The target is the N-terminal DNA-binding domain of a KfrA protein, a family of plasmid-encoded proteins that bind DNA. The chain shown may be only one domain of the full protein. The binder is a nanobody of 116 residues, and both chains are numbered sequentially from their first residue.

Target sequence: MQRVDRLRGLVSVQQEIRVREGLPVRFSARHVAAGLGAELSKGRSAKAPGAALEMIRSWHEHGRIQRDGTLDGIPAWRKAG
Starting nanobody, the first template: QVQLVESGGGLVQPRGSLRLSCAASGFSFELLAMSWYRQAPGKEREMVSTISDDGSSTNYSDSVKGRFTISRDNAKNTVYLHMNSLKPEDTAVYYCNADQFFGFPWGQGTQVTVSS

Predicted structure:
Amino acid sequence: MQRVDRLRGLVSVQQEIRVREGLPVRFSARHVAAGLGAELSKGRSAKAPGAALEMIRSWHEHGRIQRDGTLDGIPAWRKAG
Amino acid sequence: QVQLVESGGGLVQPRGSLRLSCAASGFSFELLAMSWYRQAPGKEREMVSTISDDGSSTNYSDSVKGRFTISRDNAKNTVYLHMNSLKPEDTAVYYCNADQFFGFPWGQGTQVTVSS
């Protein structure tokens, strides 16, 4: 599938791991985008909200996170296990 | 890149019906609530209806409640607006989008014109 390719060149695998490990137990795309902002050196780059959504999609497909209601009107998630 | 493409508008008589479609691409559509908005000439864009990411929850503005039905097909990355009992005040350009947090660009919209 092509979704991993949408993140190619934006963050490294190690940056992605740091973002995921820095999240609270329950989070939304807002938390992921904030973590990405720290890794992208621009803070809140225009690409961070969309990239956050695609990271969440990938993590969910791989069983790392589960849906957990909503936060501030957007889907919320929690780490699995 | 994110694209939102609205279609299905047209000229219709009062009390008529139309079905609008919004084709989405470039983002994980199935993870987001989607909304329809409309903008009449000289007026601000207003929210018409919202549907949750899995389709289990819907909301409507008072002006369209009971007449319009929002739905989605996540396999097709498409959200729909079924409009019944159309009135001249429903005349507007209709747009779809997600939460403003994501900053997705607006599509060109689809014109709905209800003749008087």

The site combines greasy and charged surface. Target helices supply Ala29, Arg30, Pro49, Leu53, Glu54 and Arg57, while strands add Arg67, Ile74 and Trp77. Leu53 lies near the middle of the contacts, with arginines around it.

The starting nanobody met this surface with three loops. In CDR1, Phe27, Leu31 and Leu32 packed against target Leu53, and Leu31 also reached Arg57 and Trp77. Ser28 hydrogen-bonded to Arg3 and Glu54, and Glu30 formed a salt bridge with Arg57. In CDR2, Asp53 paired with Arg67. In CDR3, Phe101 and Phe102 covered Ala29, Pro49 and Ile74, with Asp99 also against Ile74.

All the structures and binding outcomes described here were computed; none was measured in a laboratory. Each trial altered the current template, and a variant replaced that template only if it was predicted to be better.

## Trial 1: S28Y/E30W/D53I/F102K

The model said S28Y/E30W/D53I/F102K greatly weakened the interface with the target, so the template stayed as it was. In the template, binder Ser28 hydrogen-bonded to target Arg3 and Glu54, Glu30 and Asp53 formed salt bridges with Arg57 and Arg67, and Phe102 packed on Ala29, Pro49, Leu53 and Ile74. The variant gave no placement reliable enough to show new contacts. One plausible reason is charge: two acids facing arginines were lost together. The four mutations cannot be judged separately.

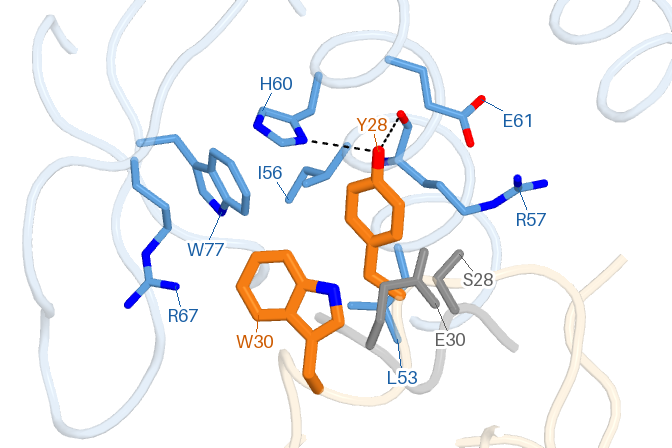
Binder mutations S28Y and E30W near target residues Leu53, Arg57 and Trp77, with the old side chains gray, the new ones orange and the target's residues blue. In every panel, a dashed line is a polar contact in that particular model; the discussion ignores those that don't recur across predictions.

## Trial 2: D53G/F102L

The likely effect of D53G/F102L was that predicted binding got much weaker, and the template was kept. Asp53, in CDR2, had held target Arg67 through a salt bridge. Phe102, in CDR3, had lain against Ala29, Pro49, Leu53 and Ile74. The model could not place the variant with confidence, so its contacts are unknown. Glycine has no side chain with which to answer Arg67, which may have contributed, but the pair does not show how much F102L mattered.

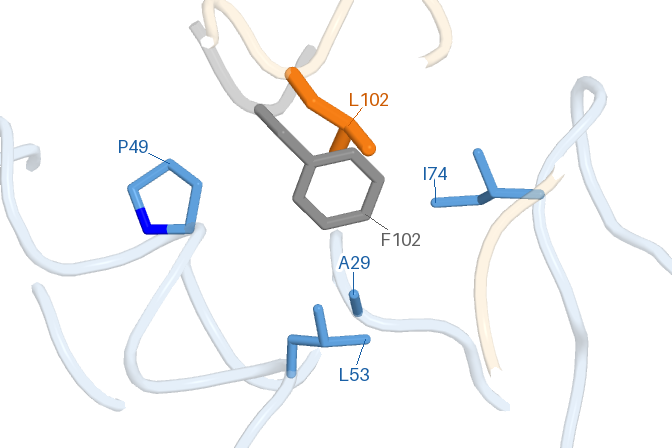
Binder mutation F102L, laid onto the template's pose, beside target residues Ala29, Pro49, Leu53 and Ile74.

## Trial 3: S28G/F102Y

Against the target, the S28G/F102Y variant was predicted to perform far worse than the template, which therefore remained in place. Ser28 had used both its side chain and its backbone at the CDR1 edge of the site, bonding to target Glu54 and packing on Leu53 and Arg57. Phe102 had covered the greasy patch around Pro49 and Ile74. No dependable arrangement emerged for either replacement. Glycine cannot supply the side-chain hydrogen bonds of serine, a possible cause, though F102Y was changed at the same time.

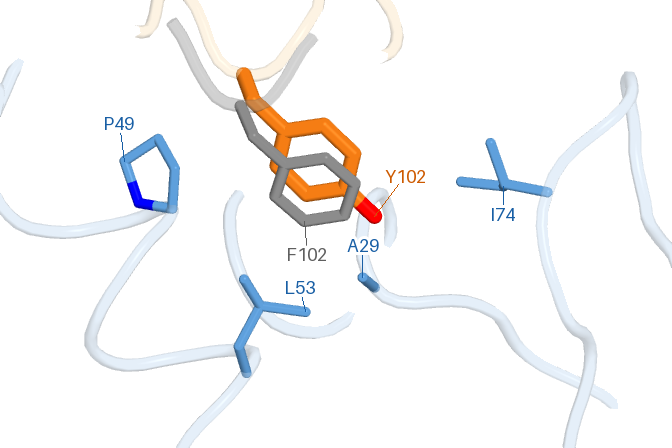
Binder mutation F102Y beside target residues Ala29, Pro49, Leu53 and Ile74.

## Trial 4: G26E/L32M/D99G/F101I

The model said G26E/L32M/D99G/F101I greatly weakened the interface with the target, and the template did not change. Gly26 had made only light contact with target Arg6, and Leu32 had packed on Leu53. In CDR3, Asp99 had touched Ile74, while Phe101 had spread over Ala29, Arg30, Pro49 and Ile74. The new contacts could not be read with any certainty. Isoleucine lacks the broad aromatic face of Phe101, which may have cost coverage, but any of the four mutations could have contributed.

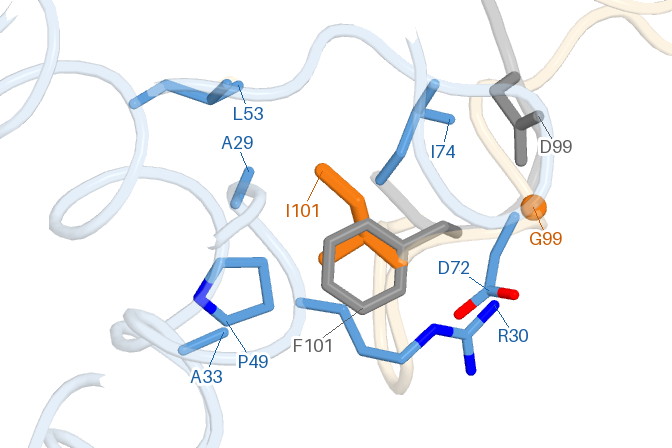
Binder mutations F101I and D99G near target residues Ala29, Arg30, Pro49 and Ile74.

## Trial 5: L32I

The likely effect of L32I was that predicted binding got stronger, by a plain margin, and the variant became the new template. Residue 32, in CDR1, packed on target Leu53 both before and after. The differences lay elsewhere: Asp53 now also touched Pro75, Phe102 reached Arg30, and Phe104 reached Pro49. In exchange, Asp99 lost its packing on Ile74, and Phe101 lost Ala29 and Arg30. Because this was a single mutation, the gain belongs to it. Isoleucine keeps the greasy character that Leu53 favors, but the contacts do not explain why it should surpass leucine.

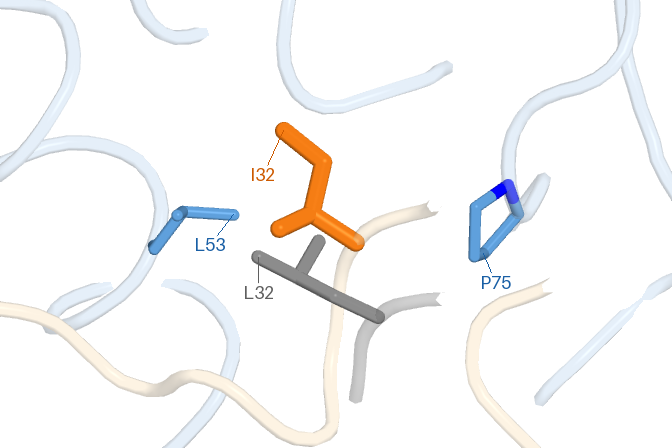
Binder mutation L32I beside target residues Leu53 and Pro75.

## Trial 6: F27A/D99A

Against the target, the F27A/D99A variant was predicted to perform far worse than the template, so Phe27 and Asp99 were both retained. Phe27, in CDR1, had packed on target Leu53. Asp99, in CDR3, had formed a salt bridge with Arg30 in the current template. With both cut back to alanine, the model found no arrangement it could trust. Alanine is probably too small to replace the phenylalanine against Leu53, although the double mutation leaves the two losses entangled.

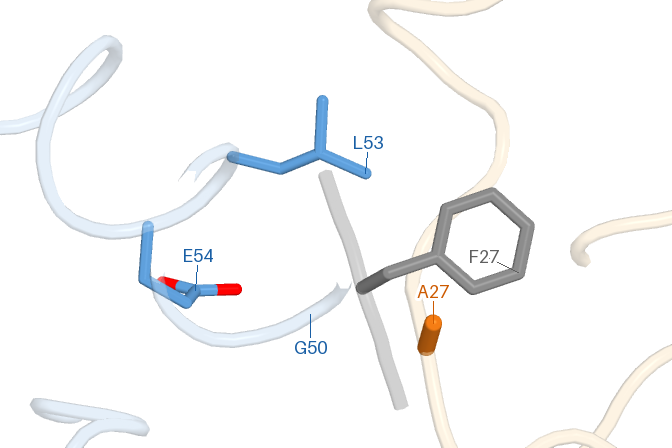
Binder mutation F27A beside target residues Gly50, Leu53 and Glu54.

## Trial 7: E30D/L31Y

The model said E30D/L31Y greatly strengthened the interface with the target, and the pair was carried into the template. Leu31 had packed on target Leu53, Ile56, Arg57 and Trp77. Tyr31 kept the last three, gave up Leu53, and added His60 through both packing and a hydrogen bond. Glu30 had formed a salt bridge with Arg57, whereas Asp30 showed no lasting contact in this model. Tyrosine's mix of aromatic ring and polar hydroxyl suits a spot bordered by both Trp77 and His60, which may account for the gain. The share due to E30D was not isolated.

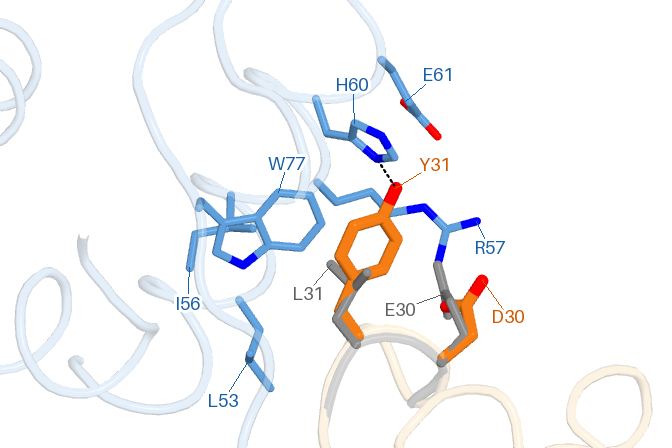
Binder mutations L31Y and E30D near target residues Ile56, Arg57, His60 and Trp77.

## Trial 8: D99N/Q100K

The likely effect of D99N/Q100K was that predicted binding got neither stronger nor weaker, and the template was left alone. Asp99 had paired with target Arg30 through a salt bridge. Asn99, which carries no charge, made only passing contact with Asp72 and Ile74. Position 100 had no stable partner on the target as glutamine, and none as lysine. Losing the salt bridge had no visible net cost, perhaps because an exposed charge pair gains little overall, though one mutation may have masked the other.

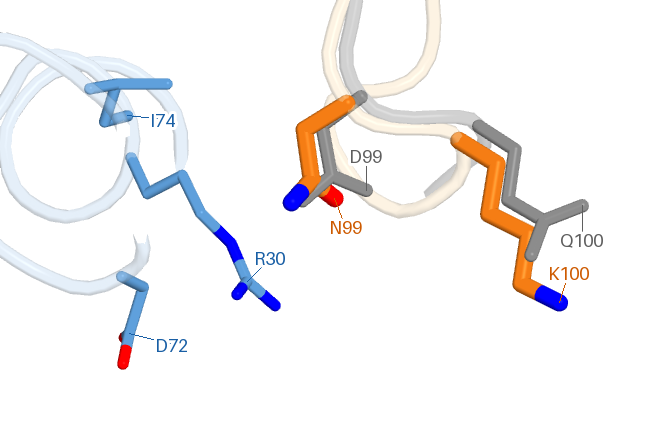
Binder mutations D99N and Q100K near target residues Arg30, Asp72 and Ile74.

## Trial 9: A33G/D99N/Q100K/F102P

Against the target, the A33G/D99N/Q100K/F102P variant was predicted to perform better than the template, and all four mutations were carried forward. Ala33 had lightly touched Gly73, Ile74 and Pro75; Gly33 made no stable contact. Asn99 again replaced the salt bridge to Arg30 with faint contacts. Lys100 now packed on Gly73 and Ile74, and its backbone hydrogen-bonded to Arg30. Pro102 kept only Arg30 of the four residues Phe102 had covered, while neighboring Phe101 gained Ala29, Arg30 and Ala33. Swapping a bulky ring for a compact proline may have given Phe101 room. D99N/Q100K had been neutral as a pair, so the gain depended on what joined them, but A33G and F102P were not separated.

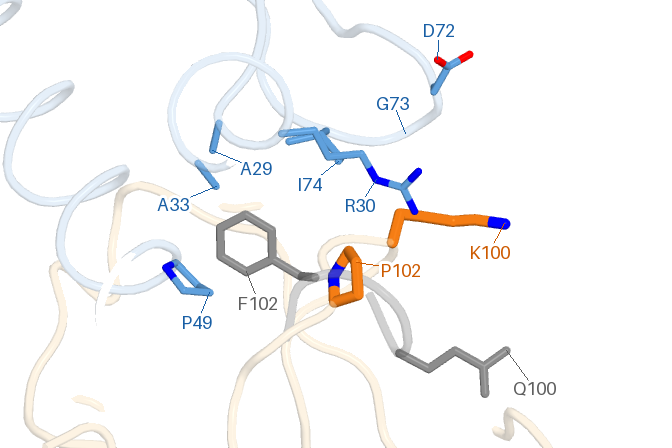
Binder mutations F102P and Q100K near target residues Ala29, Arg30, Gly73 and Ile74.

## Trial 10: Y31F/K100E/F101P/P102F

The model said Y31F/K100E/F101P/P102F greatly weakened the interface with the target, so the template stood. Phe31 still packed on target Ile56, Arg57 and Trp77 but lost His60 and its hydrogen bond. Glu100 lost the backbone bond to Arg30 and kept only faint contacts. Pro101 merely grazed Arg30, where Phe101 had covered six target residues. Phe102 did recover Ala29, Pro49 and Leu53. That was apparently not enough, perhaps because proline offers far less surface than the phenylalanine it replaced at 101. The individual contributions remain unknown.

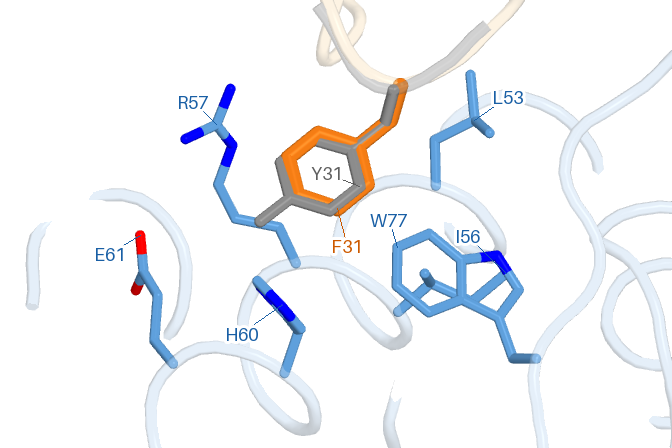
Binder mutation Y31F near target residues Ile56, Arg57, His60 and Trp77.

## Trial 11: F104Y

The likely effect of F104Y was that predicted binding got weaker, and Phe104 stayed in the template. This residue, near the end of CDR3, had packed on target Pro49, Gly50 and Leu53. Tyr104 packed only on Pro49, though its side chain added a hydrogen bond to that residue's backbone. The new bond did not compensate in the prediction. A likely reason is that the hydroxyl brought polarity to a mostly greasy contact.

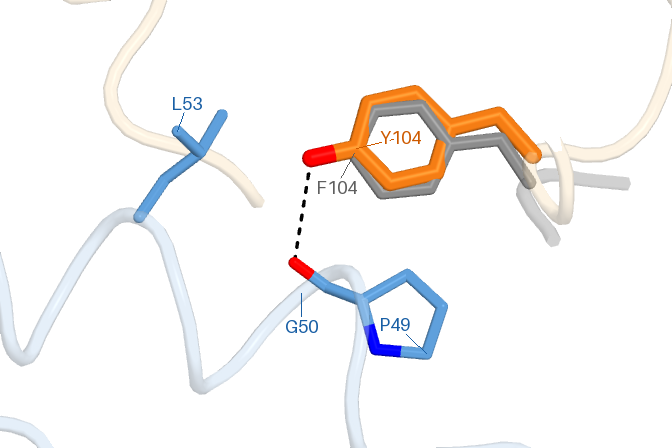
Binder mutation F104Y beside target residues Pro49, Gly50 and Leu53.

## Trial 12: Y31L/G33A/N99P/P102F

Against the target, the Y31L/G33A/N99P/P102F variant was predicted to perform far worse than the template, which was retained. Tyr31 had packed on Ile56, Arg57, His60 and Trp77 and hydrogen-bonded to His60. Gly33 had no stable contact, Asn99 touched the target lightly, and Pro102 packed on Arg30. No credible pose was available for the variant. Leu31, Ala33 and Phe102 had all occurred in earlier templates, so rigid Pro99, the one newcomer, is a suspect, but the combination itself may be to blame.

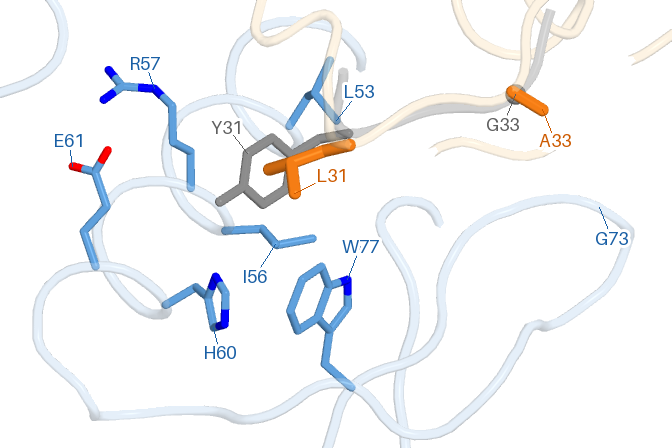
Binder mutations Y31L and G33A near target residues Arg57, His60, Gly73 and Trp77.

## Trial 13: F104L

The model said F104L left the interface with the target intact, with a ranking about equal to the template's, so Phe104 was kept. Leu104 still packed on Pro49 but lost Gly50 and Leu53. Those were the same two packing contacts lost with tyrosine at this position, yet here the loss carried no clear predicted penalty. Leucine is smaller than phenylalanine but equally nonpolar, which suggests that greasy character matters more here than an aromatic ring.

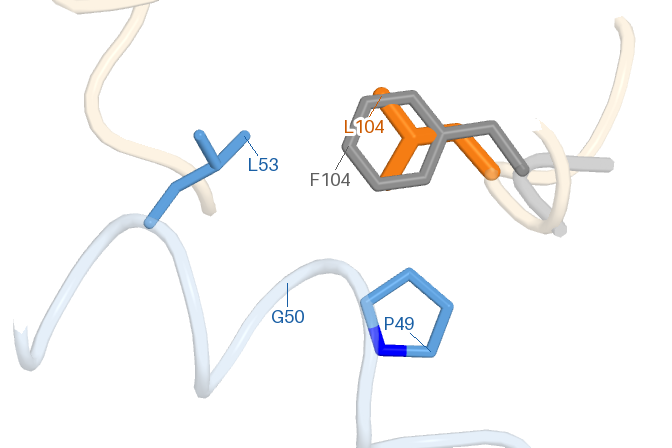
Binder mutation F104L beside target residues Pro49, Gly50 and Leu53.

## Trial 14: G26D/I32D/P102L/G103I

The likely effect of G26D/I32D/P102L/G103I was that predicted binding got much weaker, and none of the four entered the template. Ile32 had packed on target Leu53 and Pro102 on Arg30, while Gly26 and Gly103 had only brushed Arg6 and Pro49. The variant's own contacts could not be established. A negative charge at position 32 would fit poorly against greasy Leu53, a reasonable suspicion that the grouped mutations cannot confirm.

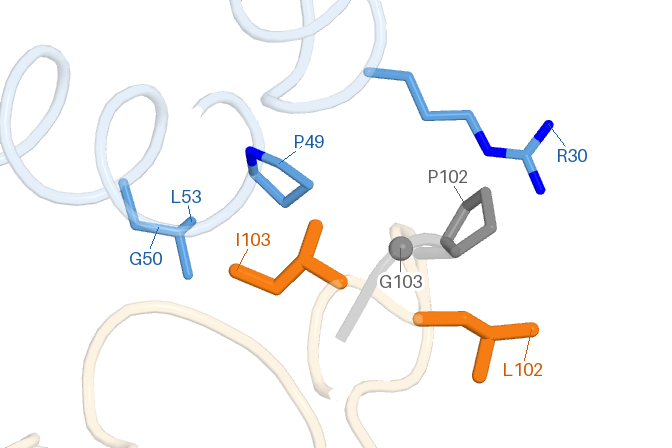
Binder mutations G103I and P102L, laid onto the template's pose, near target residues Arg30, Pro49 and Leu53.

## Trial 15: G103Y

Against the target, the G103Y variant was predicted to perform worse than the template, so Gly103 remained. Glycine had made only slight contact with target Pro49, while Tyr103 packed on Arg30, Ala33 and Pro49. Its neighbors lost ground, however: Phe101 gave up Ile74, Pro102 gave up Arg30, and Phe104 gave up Gly50. The bulky side chain probably crowded CDR3, gaining contacts of its own at the expense of others.

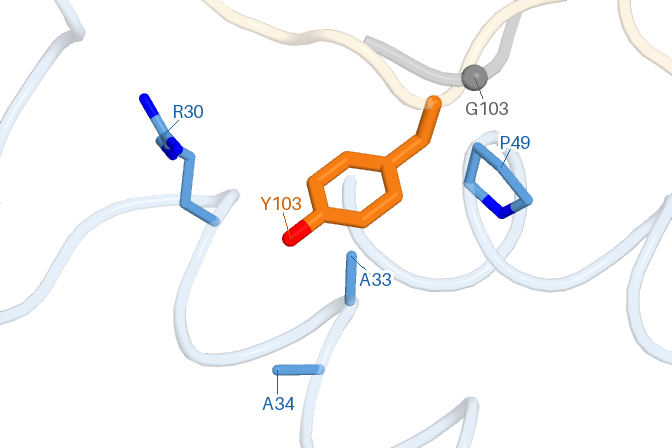
Binder mutation G103Y beside target residues Arg30, Ala33, Ala34 and Pro49.

## Trial 16: G26I/I32R/F101Y/G103L

The model said G26I/I32R/F101Y/G103L greatly weakened the interface with the target, and the template was unchanged. Ile32 had packed on target Leu53, and Phe101 had covered Ala29, Arg30, Ala33, Pro49, Leu53 and Ile74. The two glycines had contributed little direct contact. Nothing firm can be said about the replacements' positions. Arginine's charge is a poor match for Leu53 and may have hurt, but the other three mutations are equally untested alone.

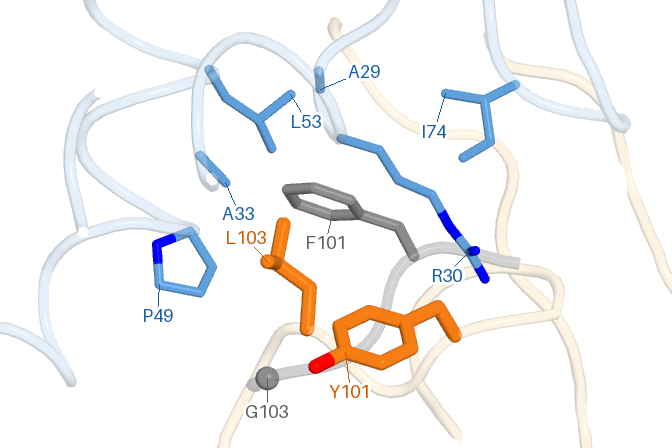
Binder mutations F101Y and G103L, laid onto the template's pose, near target residues Ala29, Arg30, Pro49 and Ile74.

## Trial 17: K100Y

The likely effect of K100Y was that predicted binding got weaker, and Lys100 stayed. Tyr100 kept every contact lysine had made: the backbone hydrogen bond to target Arg30 and the packing on Gly73 and Ile74. The losses were next door, where Phe101 dropped Leu53 and Ile74 and Phe104 dropped Gly50. The rigid aromatic ring may have disturbed the loop around it.

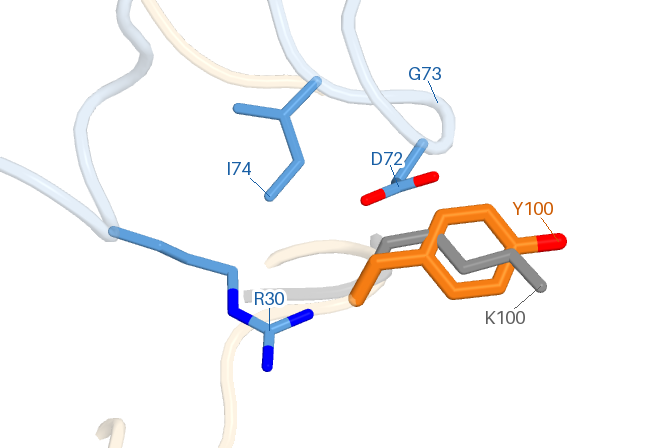
Binder mutation K100Y beside target residues Arg30, Asp72, Gly73 and Ile74.

## What this target wants from a binder

The best design overall was the template formed in trial 9. It differs from the starting nanobody by E30D, L31Y, L32I, A33G, D99N, Q100K and F102P, and was predicted to be far better.

Final design: QVQLVESGGGLVQPRGSLRLSCAASGFSFDYIGMSWYRQAPGKEREMVSTISDDGSSTNYSDSVKGRFTISRDNAKNTVYLHMNSLKPEDTAVYYCNANKFPGFPWGQGTQVTVSS

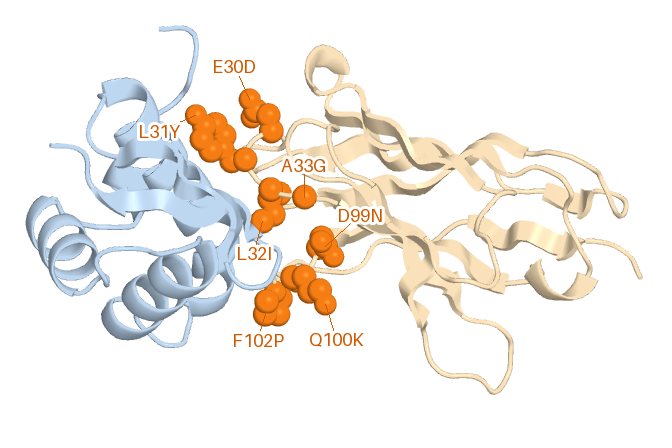
The whole final complex, with the target pale blue, the binder pale orange and the side chains that differ from the start shown as orange spheres.

The predictions favor a greasy center with polar partners around it. In CDR1, Phe27 and Ile32 pack on target Leu53. Position 32 should be nonpolar: isoleucine beat leucine on its own, while aspartate and arginine appeared only in failing groups. Tyr31 suits the patch formed by Ile56, Arg57, His60 and Trp77, although its gain arrived together with E30D.

Acids suit the target's arginines. In the final model, Asp30 pairs with Arg57 and Asp53 with Arg67. Replacing Asp53 accompanied large predicted losses, always beside other mutations. Asn99 shows that not every salt bridge is needed. Ser28, bonded to Glu54 and Arg57, is also best kept, though its replacements were never tested alone.

In CDR3, Phe101 is the broadest contact, spanning Ala29 to Ile74, and every group that replaced it fared far worse. Position 104 should stay nonpolar: leucine matched phenylalanine, and tyrosine did not. Lys100 is preferred to tyrosine, and Gly103 to tyrosine, since in both cases the larger residue cost neighboring contacts. Pro102 belongs to a successful group, but its own value is unresolved.

The main things to avoid are charge against Leu53, bulk at position 103, and new contacts bought by displacing Phe101 or Phe104.